The target was the polymerase beta nucleotidyltransferase domain-containing protein from Veillonella.

Target sequence: MVKFNTSQKEITLEEIQNITTPLFKKYGFKSAYLFGYYASNTTIIDIDIEFMVEDSDKTEELDMLDWYDMIDDFEHTLQLPCQITDIDILKSDNHNYLKKKYYDKSILIYKEN

Starting nanobody, numbered sequentially along the chain: EVQLVESGGGLVQPGGSLTLSCAASGFTVGDDTNAWYRQAPGKKRELVAGIETDGSTKYMDSVKGRFTISRDNAKNSVYLQMNSLRAEDTAVYYCATILEEVGRSGRYGRRLWGQGTLVTVSS

Here is the predicted structure of the unmutated complex.
Amino acid sequence: MVKFNTSQKEITLEEIQNITTPLFKKYGFKSAYLFGYYASNTTIIDIDIEFMVEDSDKTEELDMLDWYDMIDDFEHTLQLPCQITDIDILKSDNHNYLKKKYYDKSILIYKEN
Amino acid sequence: EVQLVESGGGLVQPGGSLTLSCAASGFTVGDDTNAWYRQAPGKKRELVAGIETDGSTKYMDSVKGRFTISRDNAKNSVYLQMNSLRAEDTAVYYCATILEEVGRSGRYGRRLWGQGTLVTVSS
């Protein structure tokens, strides 16, 4: 069982997936990946839960303040701080820092039907 | 080190007024979107007001006409003037700045948060 240690509580991958699947469906994302987790043996736990998502036509219409209102929905439901970023930014040739930090450590947690 | 520090909260009677202040250090407030949020116990954090870099503003419906967000670049500060306060405005108010990260723009930045200031509206 993969575990995520945050500054506030310990939470499992299964719990994250169960809690967030209805939210990803509500907003209409095509898919979501979990990034930024670390194995149970890491000593650093003070990071946000990080998701990378594939937009749909519906989610592309969200402006910046609507986007953060959505993040507040996720944080309220998870009771943990989180961040959500469009995965396409990681696929850009010009974002080597983000690719190195996130790209090789992803777990698919949601896919639309 | 970047920081936001809120002040100006307190206990106020219904119909009263408060001004919340948010002092920024380590960055310039006018370069980013700034916002005030509030959160009451057990409730979702909600956007109260936002101000974009071009000065355009957005308000939640329940505060329109009562609250005003403003920015003073000389003082590197953001303000929330709250008039005609009601019991349902009781919450911890948070200042936030959406900081762009390298290689990100628009909605994909990060929110920098202050620690919050409590506003209690009670008779």

All structures and binding outcomes described here were computational predictions, not measurements.

The first trial changed R to Y at position 110, in the binder's CDR3, and came out behind the starting design in the prediction. R110 had rested against Q83 on a target strand. With tyrosine there, the nanobody could not be placed reliably, so the contacts offered no firm explanation. The starting design remained the baseline.

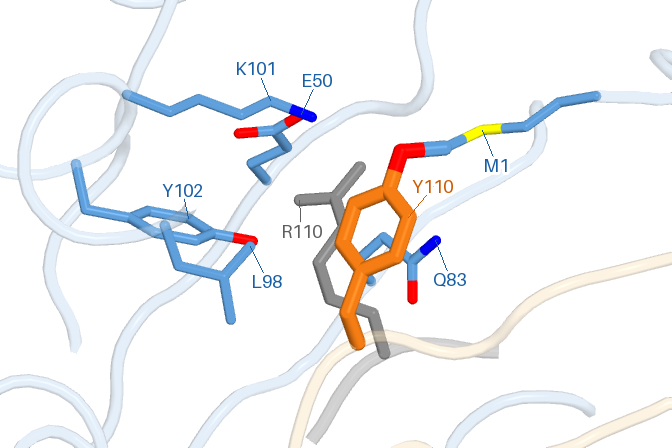
R to Y at position 110, with the old binder overlaid on the new pose, the old side chain gray, the new one orange, and target M1, E50, Q83, L98, K101 and Y102 blue. Throughout, dashed lines are the polar contacts of just the one model drawn; the text counts only contacts that most of the models share.

Y to V at position 108, also in CDR3, was predicted to be very damaging. The tyrosine had lain against the target's helical W67 and strand residues T85 and D86, and the mutant had no dependable binding pose. A short, branched valine probably could not span that surface as an aromatic ring did.

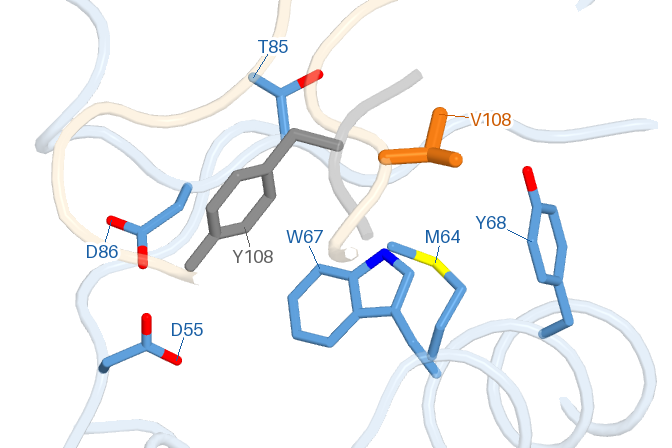
Y to V at position 108, shown with target D55, M64, W67, Y68, T85 and D86.

The next trial paired V to G at position 102 with R to Y at position 104, and it came out ahead in the prediction. In the old CDR3, V102 had made no lasting contact, while R104 had hydrogen-bonded to target T85. Both new residues only grazed target H95, which hardly explained the gain. The loop may have settled more comfortably, but neither mutation could take the credit alone. Both entered the baseline.

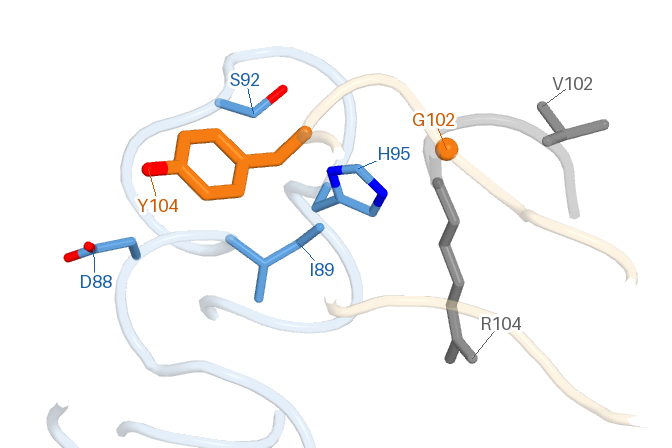
V to G at position 102 and R to Y at position 104, with the old binder overlaid on the new pose, near target D88, I89, S92 and H95.

Changing Y to W at position 108 was predicted to be tolerated, with no real gain, and the baseline kept its tyrosine. That ring had by now moved against target I89, H95 and L98, whereas tryptophan lay on D63, M64, W67 and Y68. Nearby, binder R110 traded a backbone hydrogen bond to target Y68 for a salt bridge with D48 and contact with Q83. Taken with the valine result, this suggested that position 108 needed a large aromatic group.

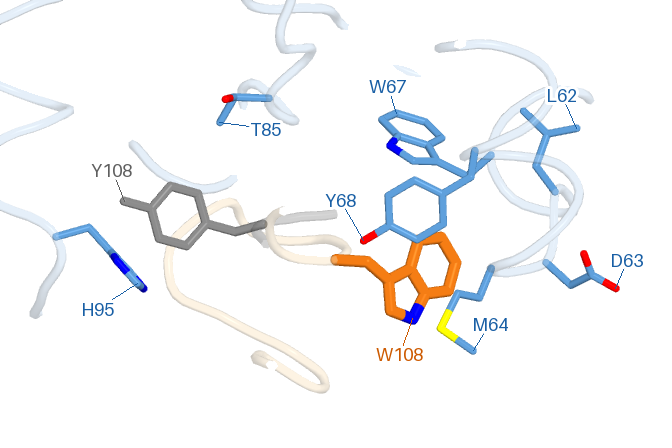
Y to W at position 108, among target L62, D63, M64, W67, Y68, T85 and H95.

In CDR2, E to Y at position 52 was predicted to be helpful. The glutamate had only brushed target L65, but tyrosine packed against that leucine and hydrogen-bonded to target D63. It plausibly suited this patch by removing a negative charge near an aspartate and supplying both a nonpolar face and a hydrogen-bond donor. Y52 was carried forward.

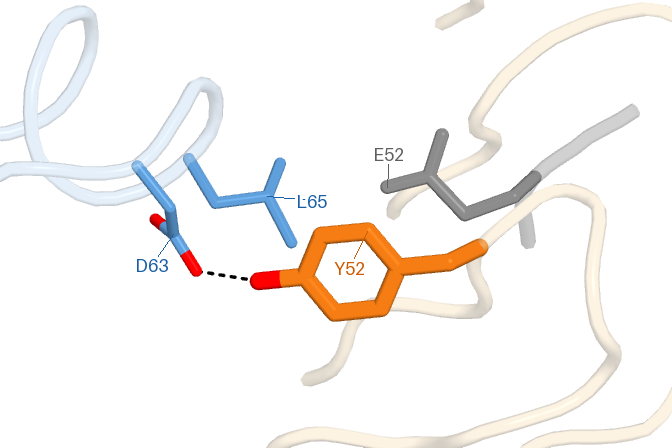
E to Y at position 52, beside target D63 and L65.

The mutation of E to P at position 100 was predicted to be advantageous, and it joined the baseline. This CDR3 glutamate had leaned on target M64, while proline made no persistent contact. The pose shifted, however: binder T33 gained a backbone hydrogen bond to target Y68, and binder A35 and Y37 closed against the same tyrosine. Framework K44 let go of target D69, D72 and D73. Proline probably acted indirectly, restricting the loop's backbone in a way that favored this seating.

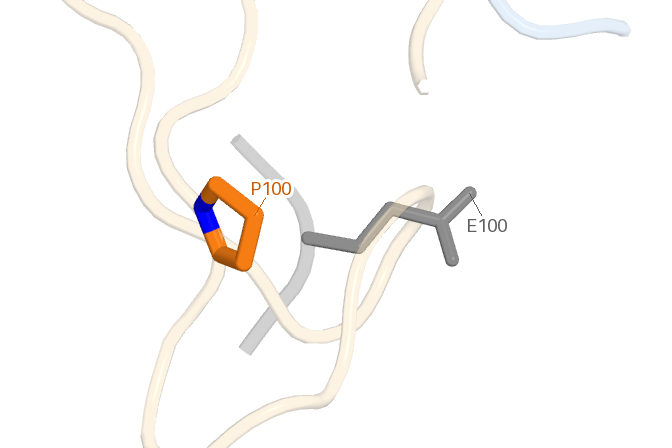
E to P at position 100, with the old binder overlaid on the new pose and no target residue near enough to draw.

Combining Y to R at position 52 with R to L at position 110 came out far behind in the prediction. R52 kept contact with target L65 and replaced the hydrogen bond to D63 with a salt bridge. Binder R110 had been pairing with target D48 and E50 and lying on Q83, whereas leucine, unable to pair with acids, merely skimmed Y68. The pose moved, and binder T33, A35 and Y37 lost their hold on target Y68. This trial alone could not divide the blame.

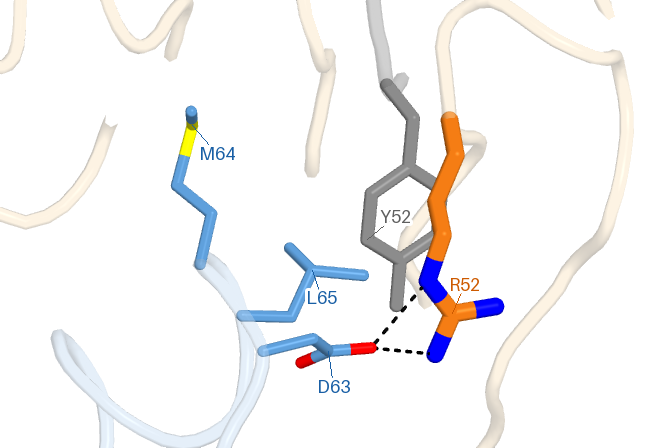
Y to R at position 52, with target D63, M64 and L65.

E to D at position 101, in CDR3, came out level in the prediction and was not adopted. The shorter acid lost the glutamate's salt bridge to target K101. As the pose shifted, binder T33, A35 and Y37 released target Y68, while binder K44 regained target D69 and D72 and the backbone of binder G102 bonded to target H95. These exchanges apparently balanced, so losing that grip on Y68 was not always costly.

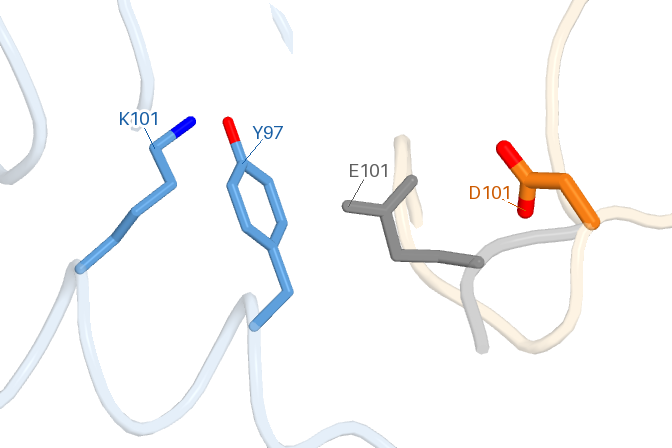
E to D at position 101, near target Y97 and K101.

E to L at position 101 was predicted to be harmless but no improvement, leaving the baseline unchanged. Leucine gave up the salt bridge with target K101 and settled against I89, and binder R107 picked up contact with target D86. The charge pair seemed dispensable, perhaps because nonpolar packing could stand in for it.

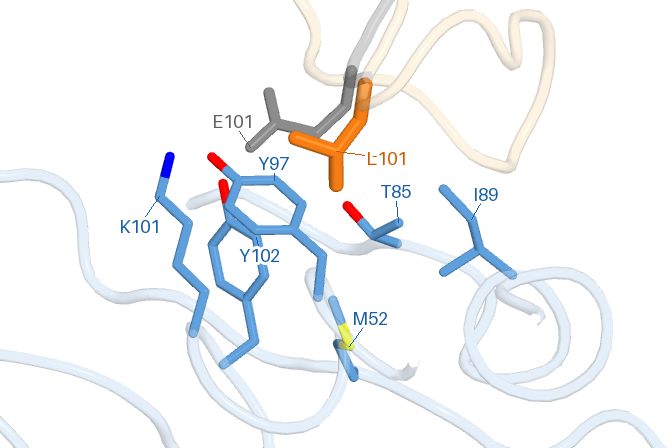
E to L at position 101, shown with target M52, T85, I89, Y97, K101 and Y102.

With R to W at position 111, the design fell far behind in the prediction. This CDR3 arginine had formed salt bridges with D72 and E75 on a target helix, packed along Y68 and I71, and hydrogen-bonded to the backbone of Y68, while its own backbone bonded to target Q83. No trustworthy pose emerged for the mutant. A bulky, neutral indole presumably could not reproduce arginine's combination of reach, charge and hydrogen bonding.

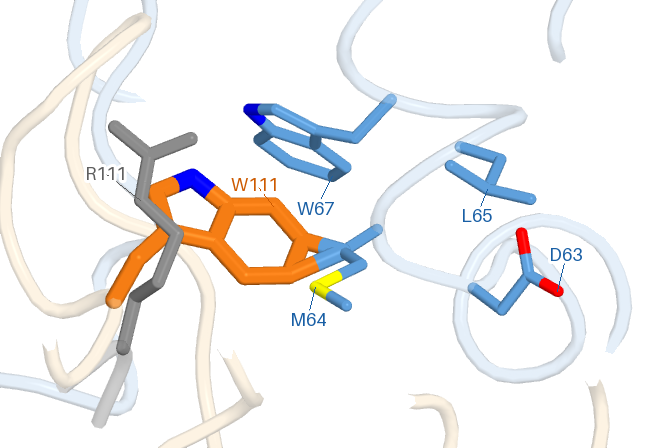
R to W at position 111, with the old binder overlaid on the new pose, near target D63, M64, L65 and W67.

Y to S at position 52 was predicted to be harmful. Where tyrosine had engaged target D63 and L65, serine held on to nothing consistently. Binder T33, A35 and Y37 also left target Y68, and binder K44 returned to target D69, D72 and D73. A hydroxyl seemed of little use without the ring that carried it outward and covered the leucine.

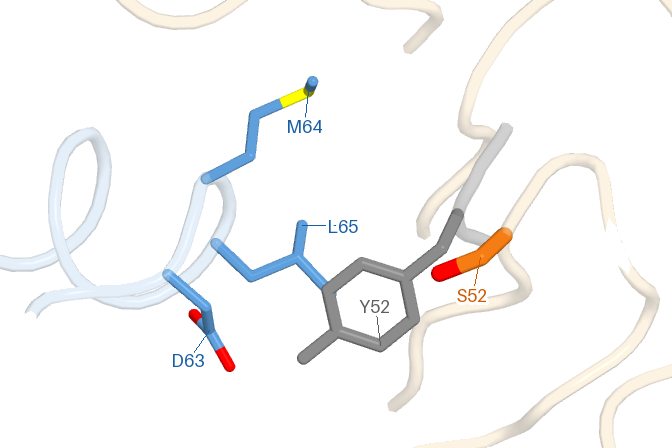
Y to S at position 52, beside target D63, M64 and L65.

Together, Y to S at position 104 and R to K at position 110 were predicted to be severely damaging. In the baseline, Y104 lay against target I89, S92 and N94 and hydrogen-bonded to N94, all of which serine lost. Lysine kept the positive charge at 110 but not the links to target D48, E50 and Q83, only glancing off Y68. Binder T33, A35 and Y37 lost their Y68 contacts too. Either mutation, or both, could have driven the drop.

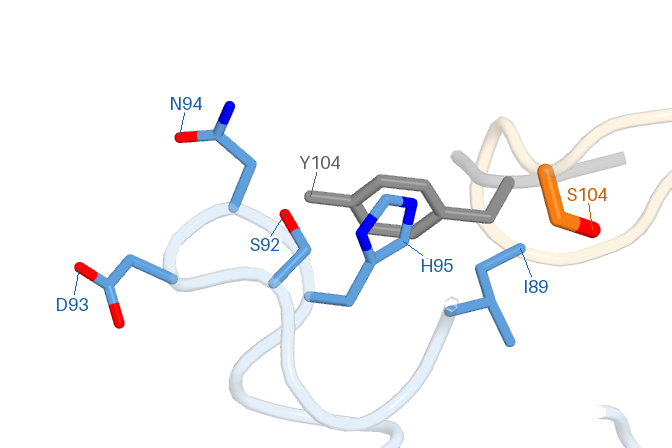
Y to S at position 104, with target I89, S92, D93, N94 and H95.

A trial of Y to K at position 52 came out far behind in the prediction. Lysine formed a salt bridge with target D63 but gave up the tyrosine's packing on L65. The nanobody shifted, bringing its K44 onto the target's acidic helix and taking its T33, A35 and Y37 off target Y68. Matching the aspartate's charge appeared to be a poor substitute for the ring.

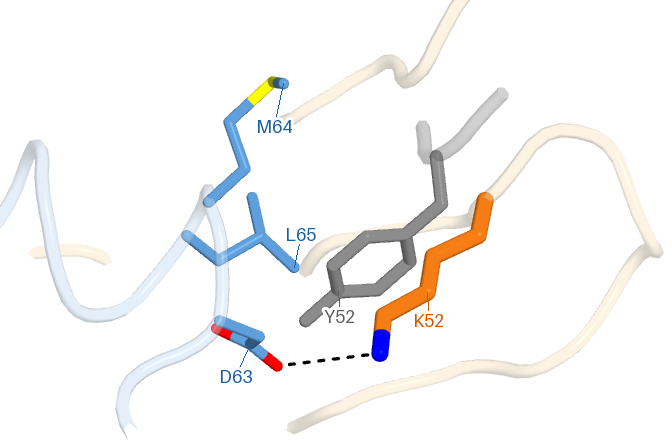
Y to K at position 52, near target D63, M64 and L65.

E to P at position 101 was predicted to be strongly harmful. The salt bridge to target K101 disappeared, and the pose changed: binder T33, A35 and Y37 left target Y68, which bonded to the backbone of binder G109 instead. Aspartate and leucine had lost the same salt bridge without penalty, so the likelier cause was proline's backbone constraint, here directly after P100.

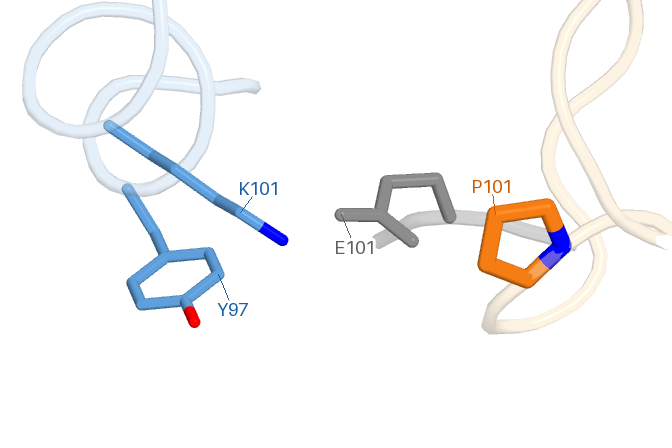
E to P at position 101, shown with target Y97 and K101.

Trimming Y to A at position 104 put the design behind in the prediction. Alanine only just reached target H95, leaving the tyrosine's contacts with I89, S92 and N94 unfilled. Elsewhere, binder Y37 lost its hydrogen bond to target D69, although binder R107 gained a salt bridge with target D86. This single mutation suggested that the tyrosine side chain contributed in its own right in this baseline.

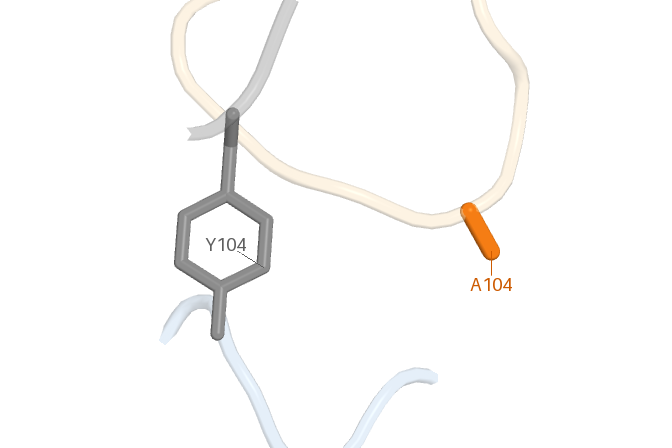
Y to A at position 104, with the old binder overlaid on the new pose and no target residue within drawing range.

I to F at position 98, made alongside R to K at position 110, was predicted to be damaging. At the base of CDR3, I98 had packed against target M64 and Y68 and made a backbone hydrogen bond to Y68. Phenylalanine kept the packing and added L65 but lacked that bond, and binder T33, A35 and Y37 came away from target Y68. K110 again failed to pair with target D48 and E50, so the loss could not be assigned to phenylalanine alone.

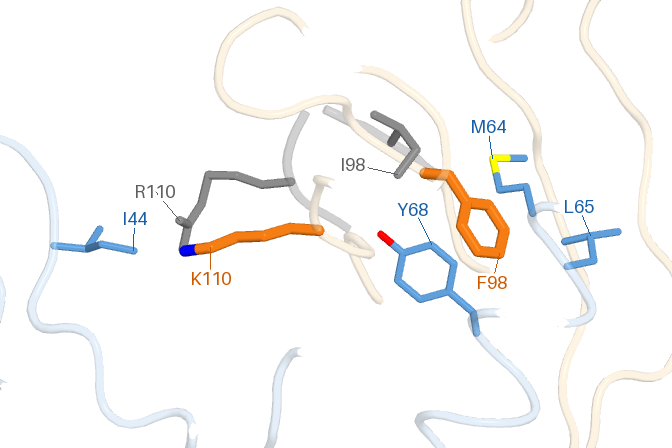
I to F at position 98 and R to K at position 110, with the old binder overlaid on the new pose, near target I44, M64, L65 and Y68.

On its own, Y to R at position 52 was predicted to be highly damaging. Arginine still lay against target D63 and L65 and formed a salt bridge with D63, so local contacts did not explain the result. The pose shifted, though, and binder T33 lost target M64 and Y68. As with lysine, a long cationic side chain may have favored a poorer seating. This mutation was therefore enough for a large loss without the leucine at 110 that had accompanied it earlier.

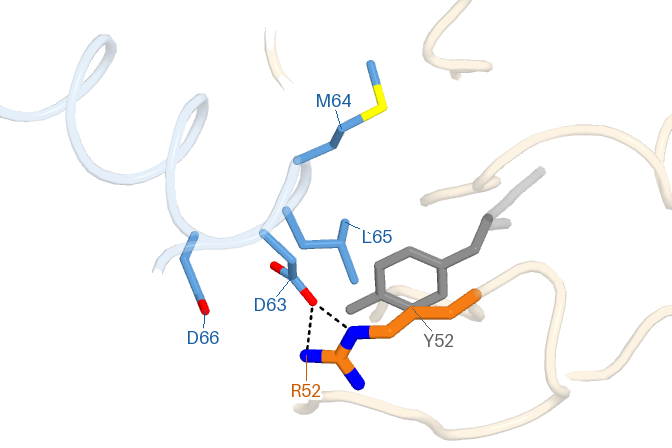
Y to R at position 52, beside target D63, M64, L65 and D66.

The best design carried E to Y at position 52, E to P at position 100, V to G at position 102 and R to Y at position 104. It came out far ahead of the start in the prediction, with an interface modelled at moderate confidence.

Final sequence: EVQLVESGGGLVQPGGSLTLSCAASGFTVGDDTNAWYRQAPGKKRELVAGIYTDGSTKYMDSVKGRFTISRDNAKNSVYLQMNSLRAEDTAVYYCATILPEGGYSGRYGRRLWGQGTLVTVSS

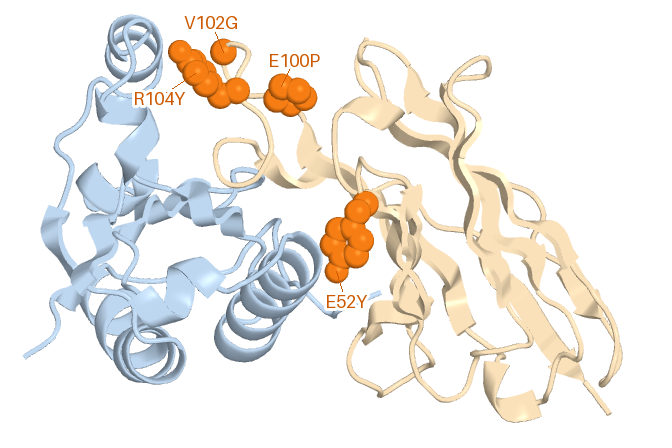
The whole final complex, with the target pale blue, the binder pale orange and the side chains that differ from the start as orange spheres.

Overall, the predictions favored a binder that covered the target's helical M64, L65 and Y68, using T33, A35, Y37, L47, A96 and I98, and met the surrounding acids with well-placed basic residues. Binder R111 and R45 paired with target D72 and E75, R110 with target D48 and E50, R107 with target D55, and K58 with target D66. Of those basic positions, only 110 and 111 were varied, and every design lacking either arginine fell behind. The preferred aromatics were tyrosine at 52 against target D63 and L65, tyrosine at 104 against target I89, S92 and N94, and tyrosine or tryptophan at 108. Proline at 100 seemed to help through loop shape, while glycine at 102 was never tested alone, and position 101 accepted either acid or leucine. The predictions disfavored small side chains at 52, 104 and 108, proline at 101, and positive charge at 52, even when it made a salt bridge.